# A nanobody on the strands of a DUF2807 protein

The surface covered by this nanobody is a row of β-strands on a DUF2807 domain-containing protein from Flavobacteriales. It is rich in glycine, alanine, serine and threonine, with charged residues scattered among them. All structures and binding effects described here come from prediction, not measurement.

Target sequence: MKTFCIITIFSLSLFSCAQETVRGNGNRITENRTINSNFNEVESAGAFDVIINEGPQNGKIKLEGDSNVLDKIEIELEGNTLVLRQKQGYNFFTNPGKVTITFQAKNLRSIGLSGSGTIIAHGTQTVEDFTVALSGSGDIDAKVSARNITSALSGSGNINLEGNSTTFKAGISGSGDIGGYDLKTKNADIGISGSGNVKITANGDLTGAIGGSGDIYYKGNPSKVNVTSGGSGDIIDAN

Starting nanobody sequence: EVQLVESGGGVVQPGGSLRLSCVASRITISNNIMAWYRQTPGNQRDWLATILGDNIKFYADSVKGRFTVSRDNAKNTVYLQMNSLRPEDTALYYCRDYNHPYWGQGTLVTVSS

Folding the sequences together gives this model.
Amino acid sequence: MKTFCIITIFSLSLFSCAQETVRGNGNRITENRTINSNFNEVESAGAFDVIINEGPQNGKIKLEGDSNVLDKIEIELEGNTLVLRQKQGYNFFTNPGKVTITFQAKNLRSIGLSGSGTIIAHGTQTVEDFTVALSGSGDIDAKVSARNITSALSGSGNINLEGNSTTFKAGISGSGDIGGYDLKTKNADIGISGSGNVKITANGDLTGAIGGSGDIYYKGNPSKVNVTSGGSGDIIDAN
Amino acid sequence: EVQLVESGGGVVQPGGSLRLSCVASRITISNNIMAWYRQTPGNQRDWLATILGDNIKFYADSVKGRFTVSRDNAKNTVYLQMNSLRPEDTALYYCRDYNHPYWGQGTLVTVSS
């Protein structure tokens, strides 16, 4: 019953990993799951389309997809974090069909995505400190009103943000993009390693560093612009 | 099973220093987006620091200037150097891997005379 690594064959390959592969069965269903505590952080690891509607939490999580694929999805609480992921012991979902996970929450203080899925959080997350992280090629959409926003992107996906902050920190390692001109902040601190771009509206201090060919695009009327570039990337006044 | 193992916590007097380590088993965390959090009883985990790549580091205002995050990819390890510790830094400290949704067990730091 335990899955072993598949040995990739050339004469010197010494091991492989084999796990049970899950292929969607075409029997699309809607399933509700119940959780027993509230959360204010969400983490998704997989190719799931996650829709967070603005509203009070009611302990219900709706899943839509092929029945055998849904059976391999875990929804768990780890402290105050709702975690959406594939069950261990199974291969990645090759051709699993679309999986949609829908629930209500408001005022989330953290949103994380690993992989190629999406998270769309409706409503404005109004909190003191907000963190958002994306590892992979997926997409996160959120509206945020916070004192501090910290945004980190590793890979080629997109973090699309609207709203306002006093301080905005954004880091990119790779080719993806963070921001949008509808995110208005006083101060911004931006780091780019690679070819990705940051877009922001800033009206106080704009500081940062670029170690590659990515660009920082800004609107607004910042009182200081202090960005260093060690590569071919630029700081562009997009007004 | 996949685990993040934090270590290096302990009891220290105000003004002291500690260095926390975070090592993963069964996954590679080299080059991942890594972060440190802390949690006091009855409260939620608070973000402290994020490291992205080699040189992109962000800190919460409460620890900026006192804490430094770093990584050693050859050792599959992320560190939190904590200086000028205060009683309000007493907490359970967690390492987080943003590339995978894993939390460690935490390491306890107690700052008291």
């Amino acid at each position: 019953m335990k899955t072993f690594c598949i040995i990739t064959i050339f004469s010197l390959s010494l091991f492989s990993c084999a796990q049970e592969t899950v292929r969607g069965n075409g029997n699309r269903i809607t399933e509700n799951r119940t959780i027993n505590s509230n959360f204010n952080e969400v983490e998704s690891a997989g190719a799931f389309d996650v829709i967070i509607n603005e509203g009070p939490q009611n302990g219900k999580i709706k899943l839509e997809g092929d029945s055998n694929v849904l059976d391999k999805i875990e929804i768990e609480l780890e402290g105050n974090t709702l975690v959406l992921r594939q069950k261990q012991g199974y291969n990645f979902f090759t051709n699993p069909g679309k999986v949609t996970i829908t629930f209500q929450a408001k005022n989330l203080r953290s949103i994380g995505l690993s992989g190629s899925g999406t998270i769309i959080a409706h409503g404005t997350q109004t909190v003191e400190d907000f963190t958002v992280a994306l590892s992979g090629s997926g997409d996160i959409d959120a509206k945020v009103s916070a004192r501090n926003i910290t945004s980190a992107l590793s890979g080629s996906g997109n973090i699309n943000l609207e709203g306002n902050s006093t301080t905005f920190k954004a880091g990119i390692s790779g080719s993806g993009d963070i921001g949008g001109y509808d995110l208005k902040t006083k101060n911004a601190d931006i780091g780019i390693s690679g070819s990705g771009n940051v877009k922001i509206t800033a009206n106080g201090d704009l500081t940062g560093a670029i170690g590659g060919s990515g660009d920082i695009y800004y609107k607004g009327n910042p009182s200081k612009v202090n960005v260093t570039s060690g590569g071919s990337g630029d700081i562009i006044d997009a007004n | 099973e996949v685990q993040l193992v934090e270590s290096g916590g302990g009891v220290v007097q105000p003004g002291g220093s500690l260095r926390l380590s975070c090592v993963a088993s069964r996954i590679t965390i080299s080059n991942n987006i890594m972060a440190w959090y802390r949690q006091t009883p009855g409260n939620q985990r608070d973000w402290l620091a994020t490291i992205l790549g080699d040189n992109i580091k962000f800190y919460a205002d409460s620890v900026k200037g006192r804490f430094t995050v770093s990584r050693d990819n050859a050792k599959n390890t992320v560190y939190l150097q904590m200086n000028s510790l205060r009683p309000e830094d007493t907490a359970l400290y967690y390492c987080r891997d943003y590339n995978h949704p894993y939390w460690g067990q935490g390491t306890l730091v107690t700052v008291s005379s």

Residues are numbered sequentially along each chain, not by an antibody scheme. Each variant is compared with its parent sequence, the best design up to that point.

## 1. Y to F at position 98

Y98, in the binder's CDR3, rests against target A133. The phenylalanine variant is predicted to bind the target worse. The ring still meets A133, but binder P101 loses touch with target V83. The missing hydroxyl may help seat the loop, although no hydrogen bond from it is evident here. The parent stays.

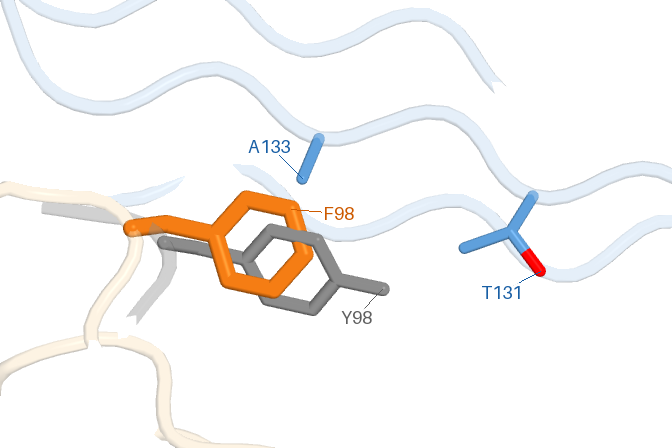
Y to F at position 98 near target T131 and A133, with the old side chain gray, the new one orange and target residues blue. These views use one predicted model apiece and draw its polar contacts as dashes; some don't hold up in repeat predictions, and the text doesn't count them.

## 2. N to D at position 99

N99 in CDR3 packs against and hydrogen-bonds to target S135, while its backbone bonds to target S114. With aspartate, the modelled complex appears as stable as the parent's. Only the S135 hydrogen bond remains, suggesting that either side chain can partner this serine. The mutation is not kept.

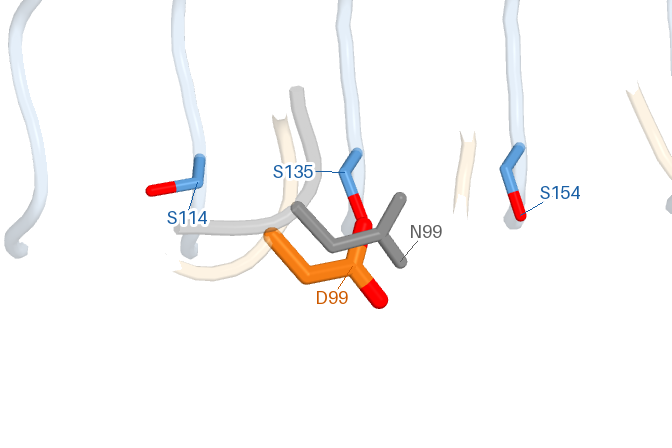
N to D at position 99, with target S114, S135 and S154.

## 3. F to Q at position 58 and N to F at position 99

F58 in CDR2 lies across target T150, K169, A170 and G171, and N99 bonds to target S114 and S135. The double variant is predicted to perform far worse than the parent and is dropped. It has no reliably modelled binding position. Losing a flat ring or replacing a small polar group with a bulky one could each be costly, but their effects cannot be separated.

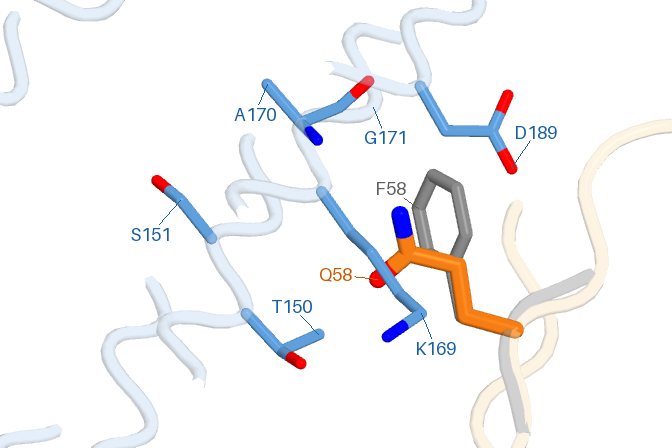
F to Q at position 58, overlaid on the parent's pose, with target T150, K169, A170 and G171.

## 4. F to W at position 58

Here the ring covering target T150 and K169 to G171 is enlarged. The parent is expected to remain the better binder, and stays. Tryptophan covers the same residues and binder I56 gains target G171, but framework W47 loses target T131 and T150. The larger ring may crowd that neighbour.

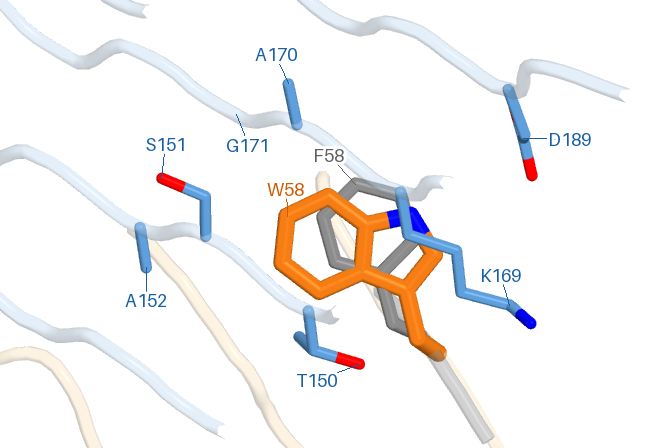
F to W at position 58, with target T150, K169, A170 and G171.

## 5. P to N at position 101

P101 in CDR3 packs against target E43, A45 and V83. The predicted affinity of the asparagine variant comes out behind, so proline stays. Asparagine touches only E43, and binder W47 loses target T131. It seems to surrender nonpolar contact without gaining a hydrogen bond in return.

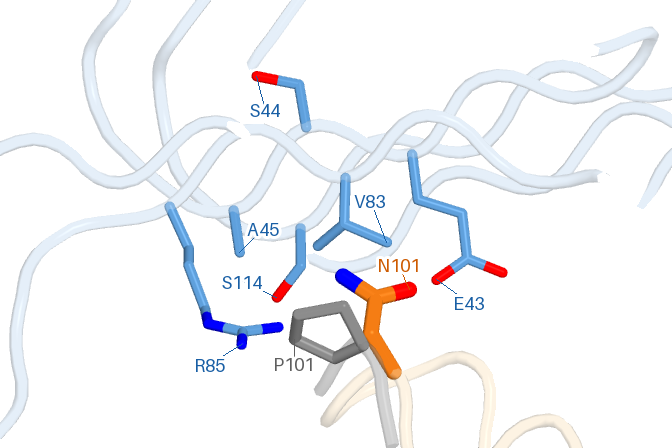
P to N at position 101, with target E43, A45 and V83.

## 6. L to I at position 52

L52 in CDR2 touches target S154, G171, I172 and S173. The isoleucine variant is predicted to bind better and becomes the parent sequence. I52 settles on target A152 and G171, while binder P101 loses target V83. Branching nearer the backbone may suit the low surface left by alanine and glycine, with fit mattering more than reach.

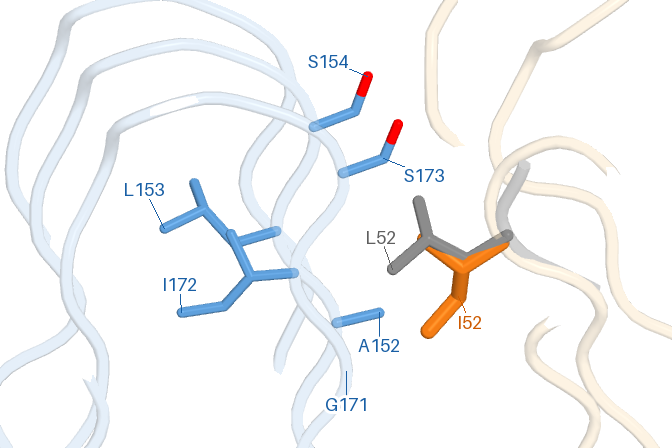
L to I at position 52, with target A152, S154, G171, I172 and S173.

## 7. P to V at position 101

In the new parent, P101 touches target E43 and A45. Carrying valine, the complex appears equally stable in the model. V101 exchanges A45 for V83, binder Q44 gains a hydrogen bond to target N80, and binder I56 reaches target G171. One compact nonpolar residue apparently stands in for another, and the parent is unchanged.

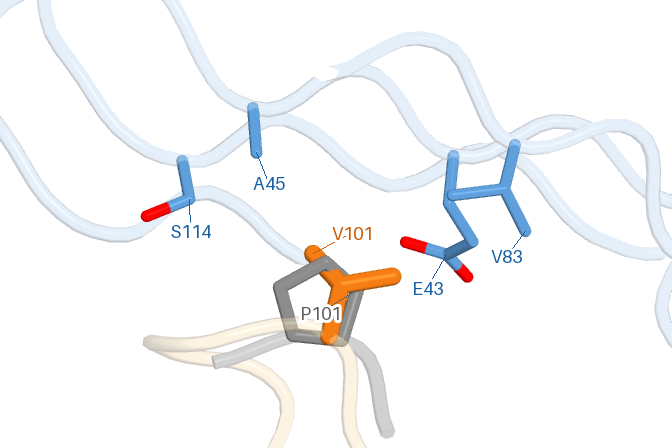
P to V at position 101, with target E43, A45 and V83.

## 8. D to E at position 54

D54 in CDR2 makes no lasting contact with the target. The glutamate variant is computed to perform on par with the parent and is set aside. E54 also stays clear of the target, so lengthening it while preserving its charge probably changes little.

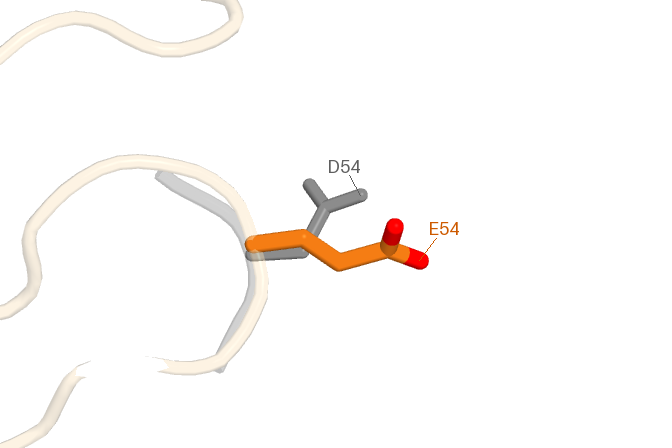
D to E at position 54, with no target residue close enough to be drawn.

## 9. Y to F at position 98, with I52 present

Binder Y98 still rests on target A133. With phenylalanine there, the parent is again expected to be the better binder, and is retained. The A133 contact persists. Binder N31 gains a backbone hydrogen bond to target S154 and binder I56 touches target G171, but binder Q44 loses its bond to target R109. These scattered shifts do not clearly explain the result.

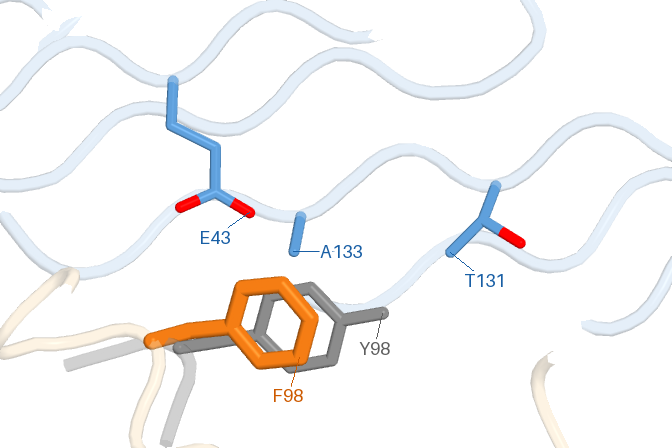
Y to F at position 98, with target E43, T131 and A133.

## 10. I to N at position 56

I56 in CDR2 packs against target G191 and I192. The asparagine variant's predicted affinity falls far behind, and it is discarded. N56 retains only G191. Glycine leaves the strand's flat backbone accessible, and a polar amide is probably a poor cover for it, being costly to strip of water without a bonding partner.

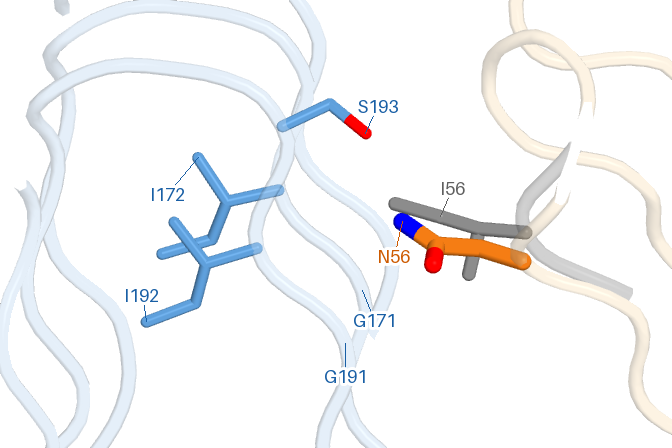
I to N at position 56, with target G171, G191 and I192.

## 11. Y to R at position 98

This mutation places a positive charge where binder Y98 meets target A133. The variant is predicted to bind about as well, leaving the parent in place. R98 keeps A133 and forms a salt bridge with target E43. Binder P101 shifts from E43 to target V83, and binder Q44 bonds to target N80. The new ion pair may merely offset the lost ring, especially as binder R96 pairs with E43 from the start.

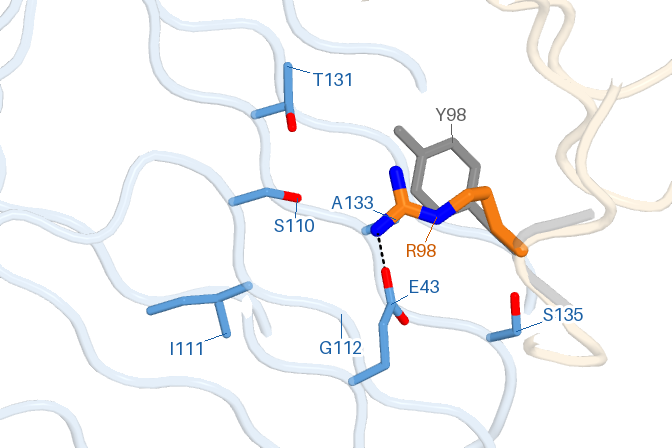
Y to R at position 98, with target E43, T131 and A133.

## 12. P to H at position 101

Binder P101 lies against target E43 and A45 without hydrogen-bonding to either. Carrying histidine, the modelled complex appears more stable, and this variant becomes the parent sequence.

H101 keeps both contacts, adds target S114, and hydrogen-bonds to E43 and S114. Elsewhere, binder W47, I56 and Y98 gain target K169, G171 and T131 respectively, while binder D46 loses its salt bridge to target R109. The imidazole ring probably succeeds by combining packing with polar atoms placed where the shorter asparagine makes no bonds.

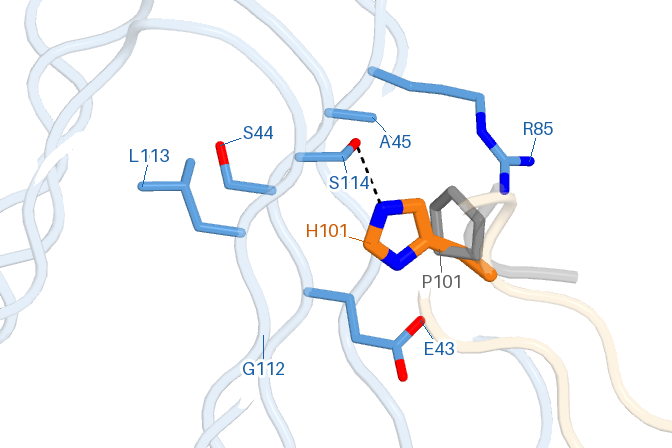
P to H at position 101, with target E43, A45 and S114.

## 13. Y to F at position 98, with H101 present

Binder Y98 now touches target T131 as well as A133. This time the phenylalanine variant is predicted to perform on par with its parent, which stays. F98 preserves both contacts. H101 may anchor the loop well enough to make the hydroxyl less important, so a mutation's effect can depend on its neighbours.

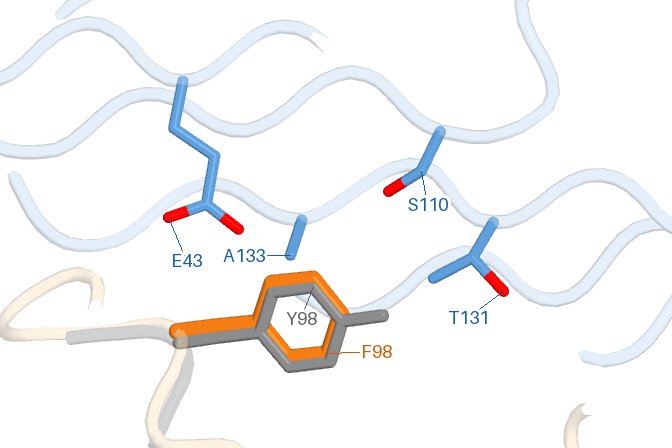
Y to F at position 98, with target S110, T131 and A133.

## 14. D to E at position 54 and Y to I at position 59

In CDR2, D54 has no persistent target contact and Y59 only grazes target K169. With both mutations, the parent is expected to be outperformed, and the pair is carried forward.

E54 remains out of contact, I59 just brushes K169, and binder D61 loses a salt bridge with target R147. The contacts do not explain the gain. Glutamate alone is neutral in an earlier parent, which hints at position 59, but isoleucine is never tested by itself.

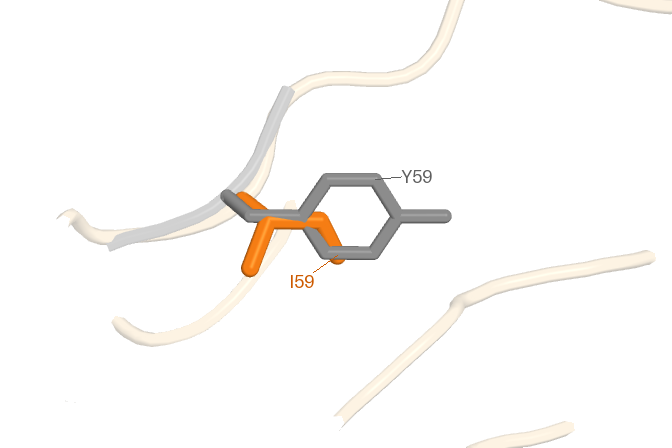
Y to I at position 59, with no target residue close enough to be drawn.

## 15. R to A at position 96

R96 in CDR3 forms salt bridges with target E41 and E43. The alanine variant's predicted affinity comes out far behind, so arginine stays. The model no longer places the binder with confidence. Alanine has neither the reach nor the charge to engage these glutamates, suggesting that the ion pairs anchor the complex.

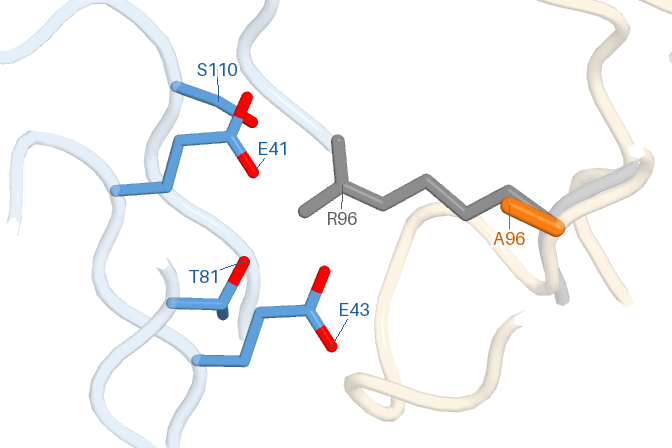
R to A at position 96, overlaid on the parent's pose, with target E41 and E43.

## 16. H to I at position 101

Binder H101 packs against target E43, A45 and S114, hydrogen-bonds to E43 and S114, and makes a backbone bond to target R85. The isoleucine variant is predicted to bind far worse and is dropped. I101 touches E43, A45 and V83, as the original proline does, but all those hydrogen bonds disappear. Binder W47 gains target T150, and binder I33 loses target A133. Nonpolar packing apparently cannot replace histidine's polar network.

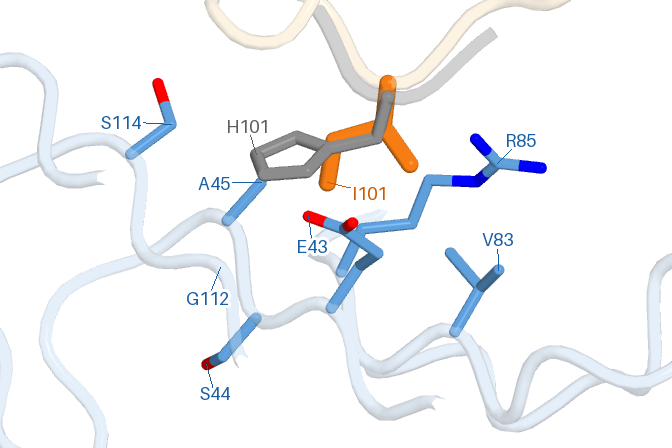
H to I at position 101, with target E43, A45, V83, R85 and S114.

## What the target wants from a binder

The best design is variant 14, which carries L to I at position 52, D to E at 54, Y to I at 59 and P to H at 101. It is predicted to bind far better than the starting nanobody, with a confidently modelled interface.

Final nanobody sequence: EVQLVESGGGVVQPGGSLRLSCVASRITISNNIMAWYRQTPGNQRDWLATIIGENIKFIADSVKGRFTVSRDNAKNTVYLQMNSLRPEDTALYYCRDYNHHYWGQGTLVTVSS

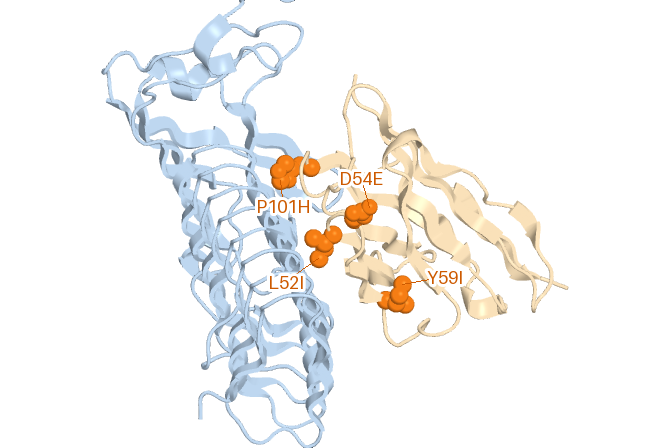
The final complex, with the target pale blue, the binder pale orange and the mutated side chains as orange spheres.

Over the target's alanines and glycines, the predictions favor well-fitted nonpolar side chains: binder I52 on A152 and G171, I56 on G171, G191 and I192, and F58 across K169 to G171. Binder I33 and framework residues Q44, R45 and W47 also make contact but are untested. E54 and I59 are favored as a pair, for unclear reasons.

At the acidic patch, the predictions favor charge and hydrogen bonding: binder R96 against target E41 and E43, and H101 between target E43 and S114. Position 99 accepts asparagine or aspartate beside target S135. Tyrosine is the dependable choice at 98, where it bonds to target S110 in the final model, although arginine matches it in one parent and phenylalanine does so once H101 is present.

The predictions disfavor removing the arginine at 96, putting polar asparagine at 56, enlarging the ring at 58, combining Q58 with F99, and using asparagine or isoleucine at 101.